The target is a DUF402 domain-containing protein from Bacillales.

Target sequence: MIKKRYADRRDWHRIIQRHYVQEQVENEVFQGQVTLLQLIEVASPLDVRYGDETIRIADDGYVWVQQFPNDAHHAVTSMFDASGRLVQTYVDICLRTGVEDGRIYWEDLFLDLIALPSGQVLLVDADELEAAREQGDVSQADYALAWAEAKRLQKQLEDGSFHLVAHAEVMKKRLEQQLKQGTSR

Starting binder sequence: SREAARRVFLGLYREYGGLFEGLASKEDLEALALDDDEDSDDVRFKRAAMTPEQLEVFREMRARVQAAA

Co-folded model of the target and the binder:
């Protein structure tokens, strides 16, 4: 089943206190929606383990920047620790992204790419996409689209040419500034 | 009940917990099994790191734990 997911992550109960901003951005290298989710307080840290490597991806003071380029089949989440260091880039492969009642969403096509600080790139959840195709929840066209996009982006992540990795830091600074100007509580 | 679900988890963990060594602590796995939203962000991020064998067992573990909840 293709699931619609929302950038604001309102149902993620691990987050106790947050700041969230979203902005439509048009510049020379990007057209789309960008979000910043500032994790003020979480119920507990979230660690993910890949082989022998454990990465903390959520904790107090962490910042997630999400980029939703227009007319693209991916959404990019860049996860920054409390010191501002990038700890993980998480790419959702999507049928589409959009805005519904002011909320940014994506339609999840199961495949995800994960870029680690070591430079390693992982492609995950292929078994979920295969199961969805076998159950008739994903068309042959959408199945092929998901794989083509994942393979294209995997190559770009591996060779350092995926421009949204560096662009996330630019967006982080932009949206942090917007948050300061918009919040004087 | 939540207490019944926890007892089910502990029994399953005794049998299968070793499969998850290196992926999740007992406490992490318990929280994931008891989470009533199988598509929560917590579950999704941990599931992304599972092998096919771990995933099959985890889905069965969740099903039995959730049925007891």
């Amino acid at each position: 089943m293709i699931k619609k997911r929302y950038a604001d992550r309102r149902d993620w109960h691990r987050i106790i206190q947050r700041h969230y901003v979203q902005e439509q951005v048009e510049n020379e290298v990007f057209q789309g929606q960008v979000t910043l989710l500032q994790l003020i307080e979480v119920a507990s840290p979230l660690d993910v383990r890949y082989g022998d490597e454990t990465i903390r991806i959520a904790d107090d003071g962490y910042v997630w920047v999400q980029q939703f380029p227009n007319d693209a089949h991916h959404a990019v989440t860049s996860m920054f620790d409390a010191s501002g260091r990038l700890v993980q880039t998480y790419v959702d492969i999507c049928l589409r992204t959009g805005v519904e009642d002011g909320r940014i969403y994506w339609e999840d096509l199961f495949l995800d790419l994960i870029a680690l600080p070591s430079g390693q790139v992982l492609l995950v959840d292929a078994d979920e996409l295969e199961a969805a195709r076998e159950q008739g929840d994903v068309s042959q066209a959408d199945y092929a689209l998901a794989w083509a996009e994942a393979k294209r982006l995997q190559k770009q992540l591996e060779d350092g040419s995926f421009h949204l990795v560096a662009h996330a830091e630019v967006m982080k600074k932009r949206l942090e500034q917007q948050l300061k100007q918009g919040t004087s509580r | 009940s939540r207490e019944a679900a926890r007892r089910v988890f502990l029994g399953l963990y005794r049998e299968y917990g070793g499969l998850f060594e290196g992926l999740a602590s007992k406490e992490d796995l318990e929280a994931l099994a008891l989470d009533d939203d199988e598509d929560s962000d917590d579950v999704r991020f941990k599931r992304a790191a599972m092998t096919p064998e771990q995933l099959e067992v985890f889905r069965e573990m969740r099903a039995r734990v959730q049925a007891a909840a």

Every outcome here is a prediction drawn from a modeled structure, with nothing measured.

## Mutant 1: D28E+K46Y

Applied to the starting binder, D28E+K46Y was predicted to stabilize the complex. In binder helix 2, D28 had no steady partner, while the longer glutamate formed a salt bridge with target R49. In helix 3, K46 had donated a hydrogen bond to the backbone of target D47, and the tyrosine instead lay against target L46. Either replacement could explain the gain. This mutant became the template, the best design so far and the base for further changes.

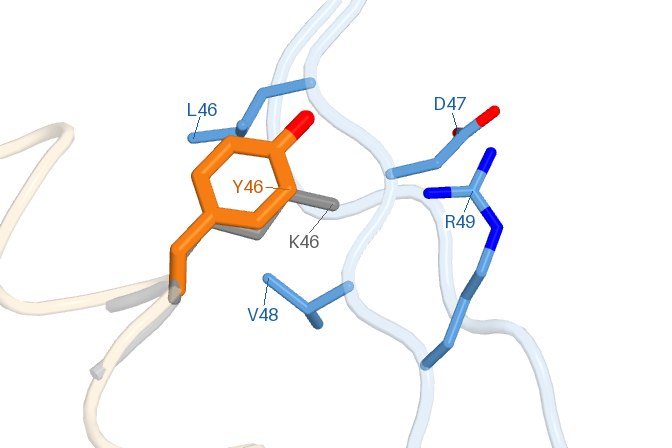
K46Y is shown with the old side chain in gray, the new one in orange, and target L46, D47, V48 and R49 in blue. The close-ups each come from a single predicted structure, whose polar contacts are dashed; the description keeps to bonds found in a majority of the models.

## Mutant 2: V43I

V43I was also predicted to stabilize the complex, and it joined the template. Neither valine nor isoleucine at this helix 3 position made lasting contact with the target, so the contacts did not explain the result.

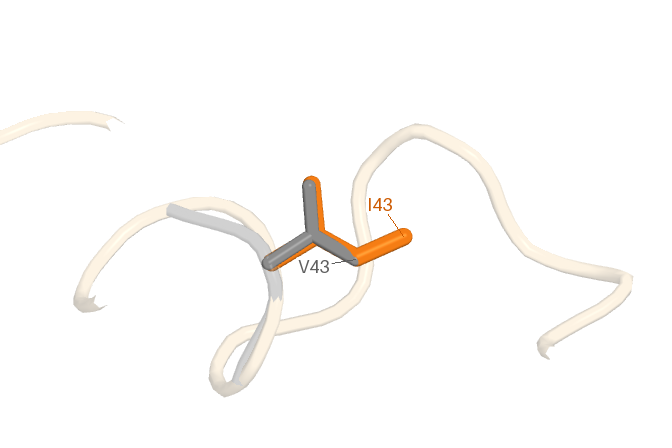
V43I is shown with no target residue near enough to draw.

## Mutant 3: A48Y

The prediction for A48Y was a strongly destabilized complex, and the template was kept. The helix 3 alanine had sat in light contact with target Y90, I114, V124 and D125. With tyrosine there, the binder could not be placed reliably. A methyl group already that close to the target probably left no room for an aromatic ring.

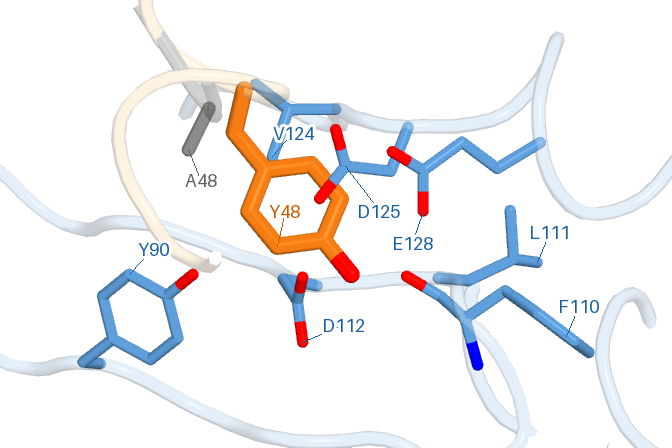
A48Y is laid onto the template's pose, near target Y90, D112, V124 and D125.

## Mutant 4: D41R+F45G

Together, D41R+F45G were predicted to destabilize the complex severely, and both were dropped. In helix 3, D41 had formed a salt bridge with target R9 and rested against target W12, while F45 occupied a hydrophobic patch made of target W12, L46, I57, W64, M79 and Y90. The mutant gave no trustworthy binding geometry. Arginine may have repelled target R9, and glycine would both empty the patch and weaken the helix, but these effects could not be separated.

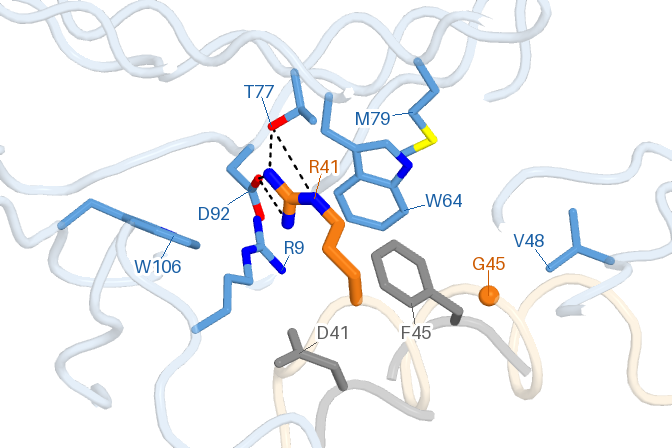
D41R+F45G is shown with target residues including R9, V48, W64 and M79.

## Mutant 5: D41S+R59E

With D41S+R59E, a large destabilization was predicted, so the template stood. Binder D41 had paired with target R9, and R59 in helix 4 had formed salt bridges with target D127 and E128. The mutant's position was too uncertain to read new contacts. Serine removed the charge facing R9, and glutamate put an acid opposite an acidic stretch, so either could have contributed.

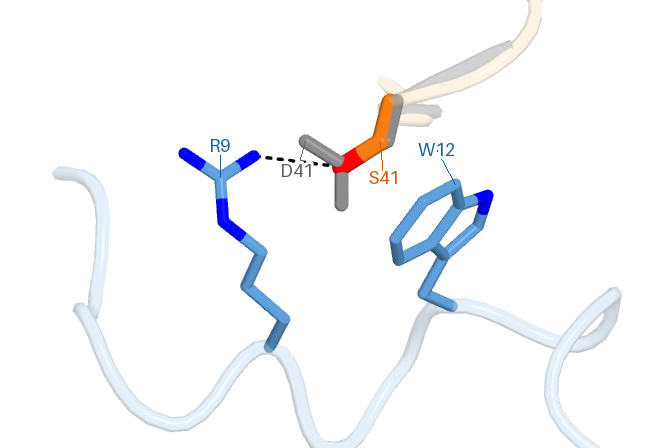
D41S is shown beside target R9 and W12.

## Mutant 6: F45A+A69Q

F45A+A69Q was predicted to destabilize the complex and was not kept. Where phenylalanine had filled the hydrophobic patch, alanine only grazed target L46, V48 and I57, and binder R44 also lost its salt bridge with target D108. Residue 69, at the binder's C terminus, had no steady target contact in either form. The missing ring was therefore the likelier cause, although it was not tested alone.

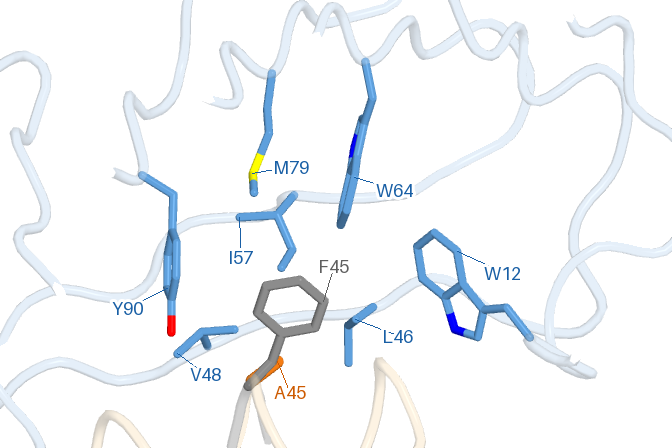
F45A is shown among target W12, L46, V48, I57, W64, M79 and Y90.

## Mutant 7: L23F

A more stable complex was predicted for L23F, which was carried forward. In this binder loop, L23 had made a backbone hydrogen bond to target R49, whereas phenylalanine only brushed that residue. The contacts offered no clear reason for the improvement.

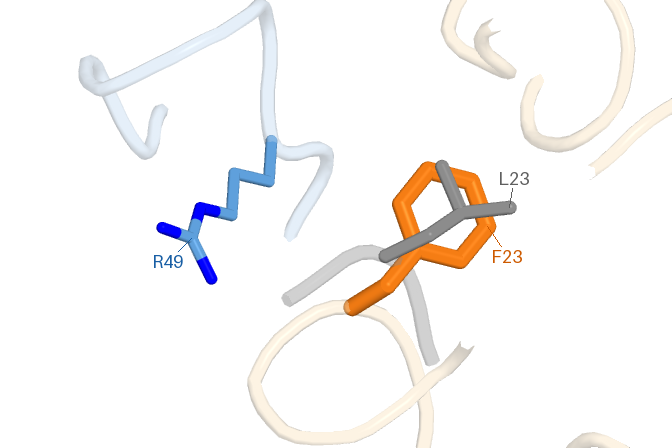
L23F is shown next to target R49.

## Mutant 8: A24I+E38P

The loop replacements A24I+E38P were predicted to stabilize the complex, and both entered the template. Binder position 24 had no steady target contact before or after, and proline gave up the faint contact between E38 and target K3. Elsewhere, binder E28 gained a hydrogen bond to target S44. Proline restricts the backbone and may have steadied the loop leading into helix 3, but neither replacement could be credited individually.

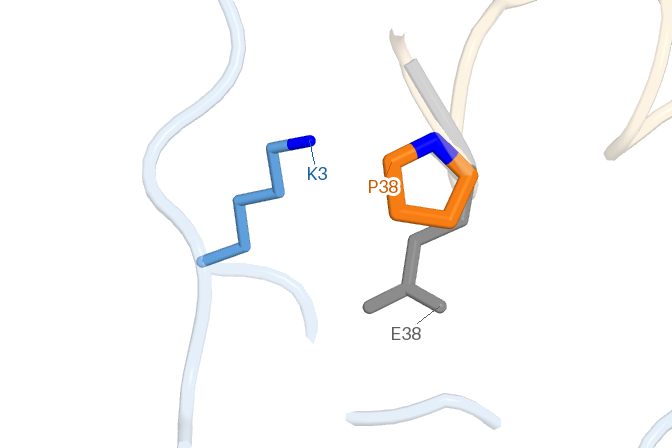
E38P is shown near target K3.

## Mutant 9: D42Q

On its own, D42Q was predicted to destabilize the complex sharply, and it was discarded. The helix 3 aspartate had made a hydrogen bond to target W12 and a salt bridge with target R14, while glutamine hardly reached either. Binder D39 also traded its packing against target K3 for a backbone hydrogen bond and came near the like-charged target E128. A new salt bridge from binder R44 to target D112 did not compensate. Position 42 seemed to need aspartate's charge, its short reach, or both.

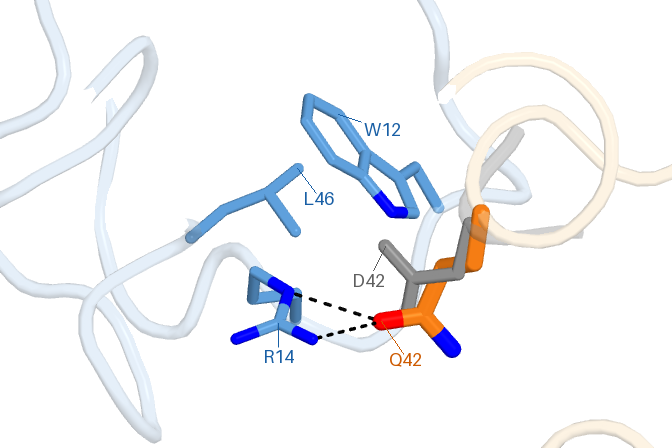
D42Q is shown with target W12, R14 and L46.

## Mutant 10: R44K+R47M

R44K+R47M left the predicted stability about the same, so the template did not change. In helix 3, lysine kept R44's salt bridges with target D92 and D108 and added one with D112. It also packed against target Y90 and no longer sat close to the positive R9, though it remained beside R5. Methionine lost R47's packing and salt bridge with target E128, only skimming that residue and D125. Both replacements may have been harmless, or a gain at one may have offset a loss at the other.

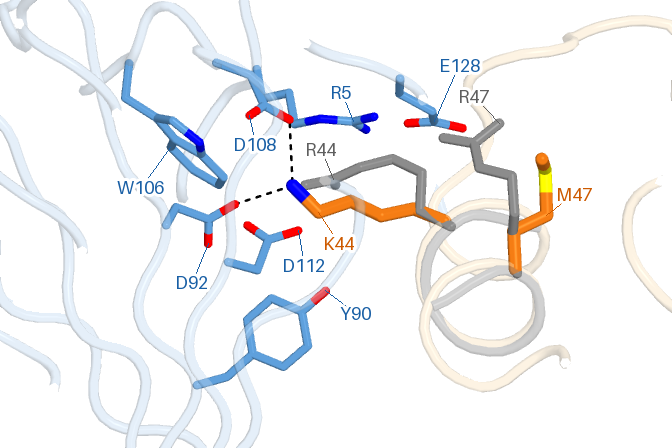
R44K+R47M is shown with target residues including R5, Y90, D92, D108, D112 and E128.

## Mutant 11: A49K

A49K was predicted to destabilize the complex greatly and was set aside. The helix 3 alanine had nestled against target Y50. Lysine touched both V48 and Y50 of the target, but binder F45 lost its contact with target W12. A long, charged side chain probably fit this largely nonpolar spot poorly and shifted the helix, so the extra contact was no sign of a better fit.

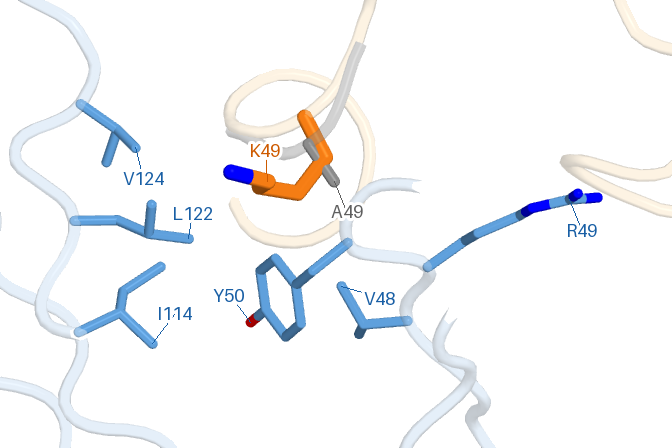
A49K is shown among target V48, R49, Y50, I114, L122 and V124.

## Mutant 12: Y46K+R47Y

For Y46K+R47Y, the prediction was a heavily destabilized complex, and neither replacement was retained. Restoring lysine exchanged the packing against target L46 for the original hydrogen bond to the backbone of target D47. Tyrosine at binder position 47 lost the salt bridge with target E128 and made only glancing contact there and with D125. Binder E28 also parted from target S44, and F45 from target W12. The result was consistent with a preference for a ring at position 46, though R47Y could have contributed as much or more.

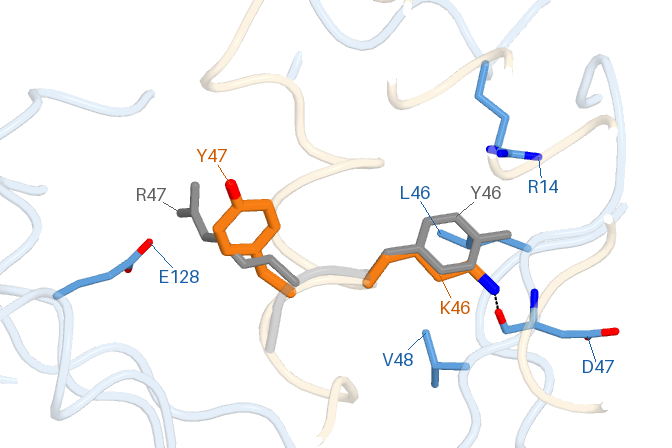
Y46K+R47Y is shown with target R14, L46, D47, V48 and E128.

## Mutant 13: E28Q+D42K

E28Q+D42K was predicted to destabilize the complex by a wide margin and was rejected. In the template, binder E28 by now paired with target R14 and hydrogen bonded to S44, while binder D42 engaged target W12 and R14. No dependable arrangement emerged for the mutant. Removing both acids and placing a positive charge beside R14 plausibly turned attraction into repulsion.

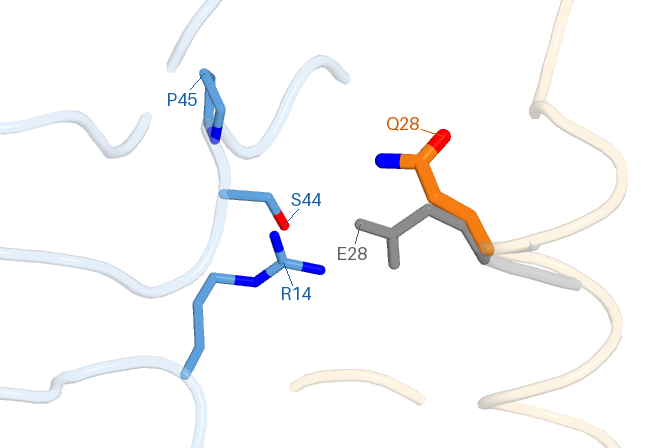
E28Q is laid onto the template's pose, near target R14, S44 and P45.

## Mutant 14: D41H

D41H was predicted neither to stabilize nor to destabilize the complex appreciably, and the template kept its aspartate. Histidine replaced the salt bridge to target R9 with hydrogen bonds to target R9 and D11, and lay against those residues and W12. Meanwhile, binder R44 lost its salt bridges with target D92 and D108, binder D39 lost its packing against target K3, and binder D37 approached the like-charged target D11. The new contacts may have balanced those losses, suggesting that a negative charge at position 41 was not essential.

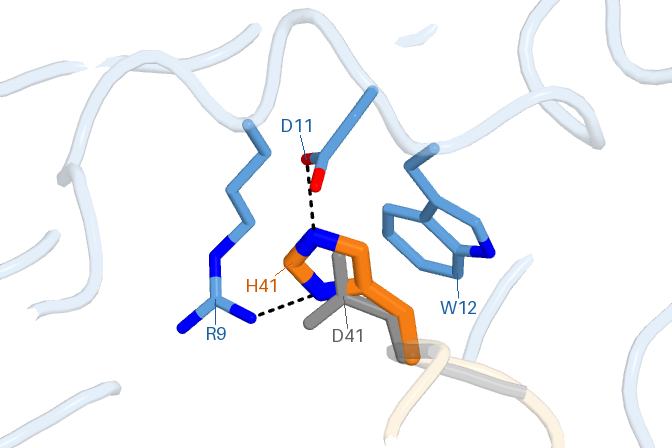
D41H is shown beside target R9, D11 and W12.

## Mutant 15: Y46F

Predicted stability was essentially unchanged by Y46F, so tyrosine stayed. Phenylalanine rested against target L46 as tyrosine had, although binder E28 lost its hydrogen bond to target S44. The ring appeared to be the useful part of this side chain, with the hydroxyl adding little.

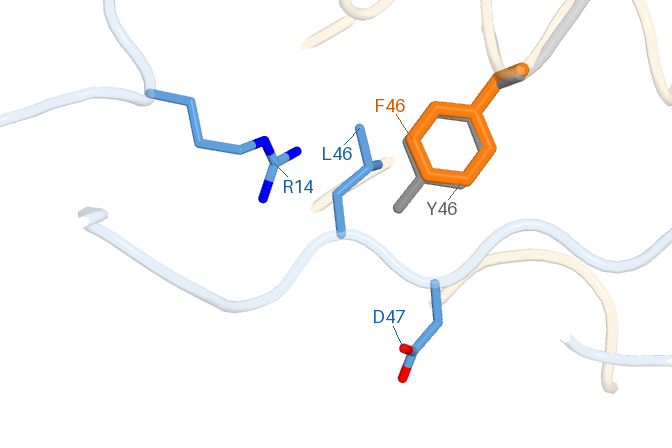
Y46F is shown with target R14, L46 and D47.

## Mutant 16: D42N

D42N was predicted to destabilize the complex and was not adopted. Asparagine hydrogen bonded to target W12 and R14 but could not form aspartate's salt bridge, and binder D39 moved near the acidic target E128. The penalty was smaller than with D42Q. Since asparagine keeps aspartate's size while glutamine is longer, both charge and length probably mattered.

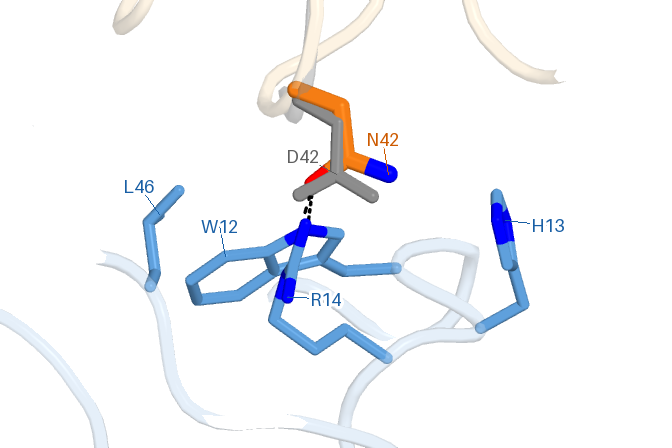
D42N is shown with target W12, H13, R14 and L46.

## The resulting design

The best design was mutant 8, carrying D28E+K46Y, V43I, L23F and A24I+E38P. It was predicted to form a far more stable complex than the starting binder, and its interface was modeled with confidence.

Final binder sequence: SREAARRVFLGLYREYGGLFEGFISKEELEALALDDDPDSDDIRFYRAAMTPEQLEVFREMRARVQAAA

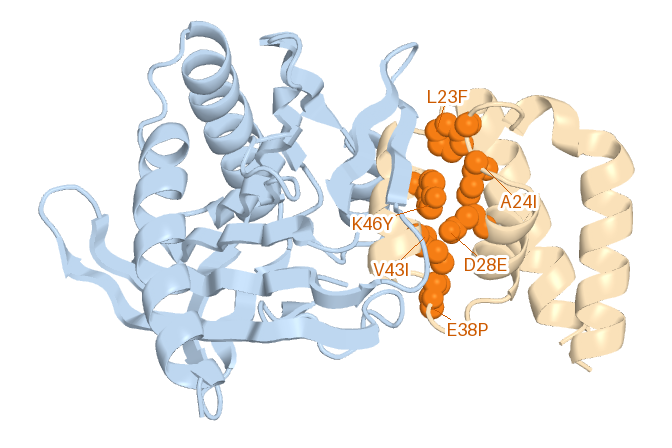
The whole final complex is shown with the target in pale blue, the binder in pale orange, and side chains that differ from the start as orange spheres.

The predictions favored an interface carried by binder helix 3, with a hydrophobic center. That meant a large nonpolar side chain like F45 in the patch around target I57, W64, M79 and Y90, and tyrosine or phenylalanine at position 46 against target L46. Alanine suited positions 48 and 49, which lay against target V124 and Y50.

Around that center, they favored complementary charges. The clearest preference was aspartate at binder position 42, facing target W12 and R14, with binder E28 also reaching R14. Binder D37 and D39 paired with target K3, R44 with target D92 and D108, and R47 and R59 with the acidic stretch at target D127 and E128. There was some latitude, since position 41 accepted histidine and R44K+R47M was tolerated as a pair. F23, I43 and the pair I24 and P38 were favored despite little direct contact.

The changes to avoid, by these predictions, were bulky side chains at 48 or 49 and a neutral or longer one at 42. Shrinking F45, reversing the charge at 41, 42 or 59, and combining K46 with Y47 also looked unfavorable, though that evidence came only from double mutants.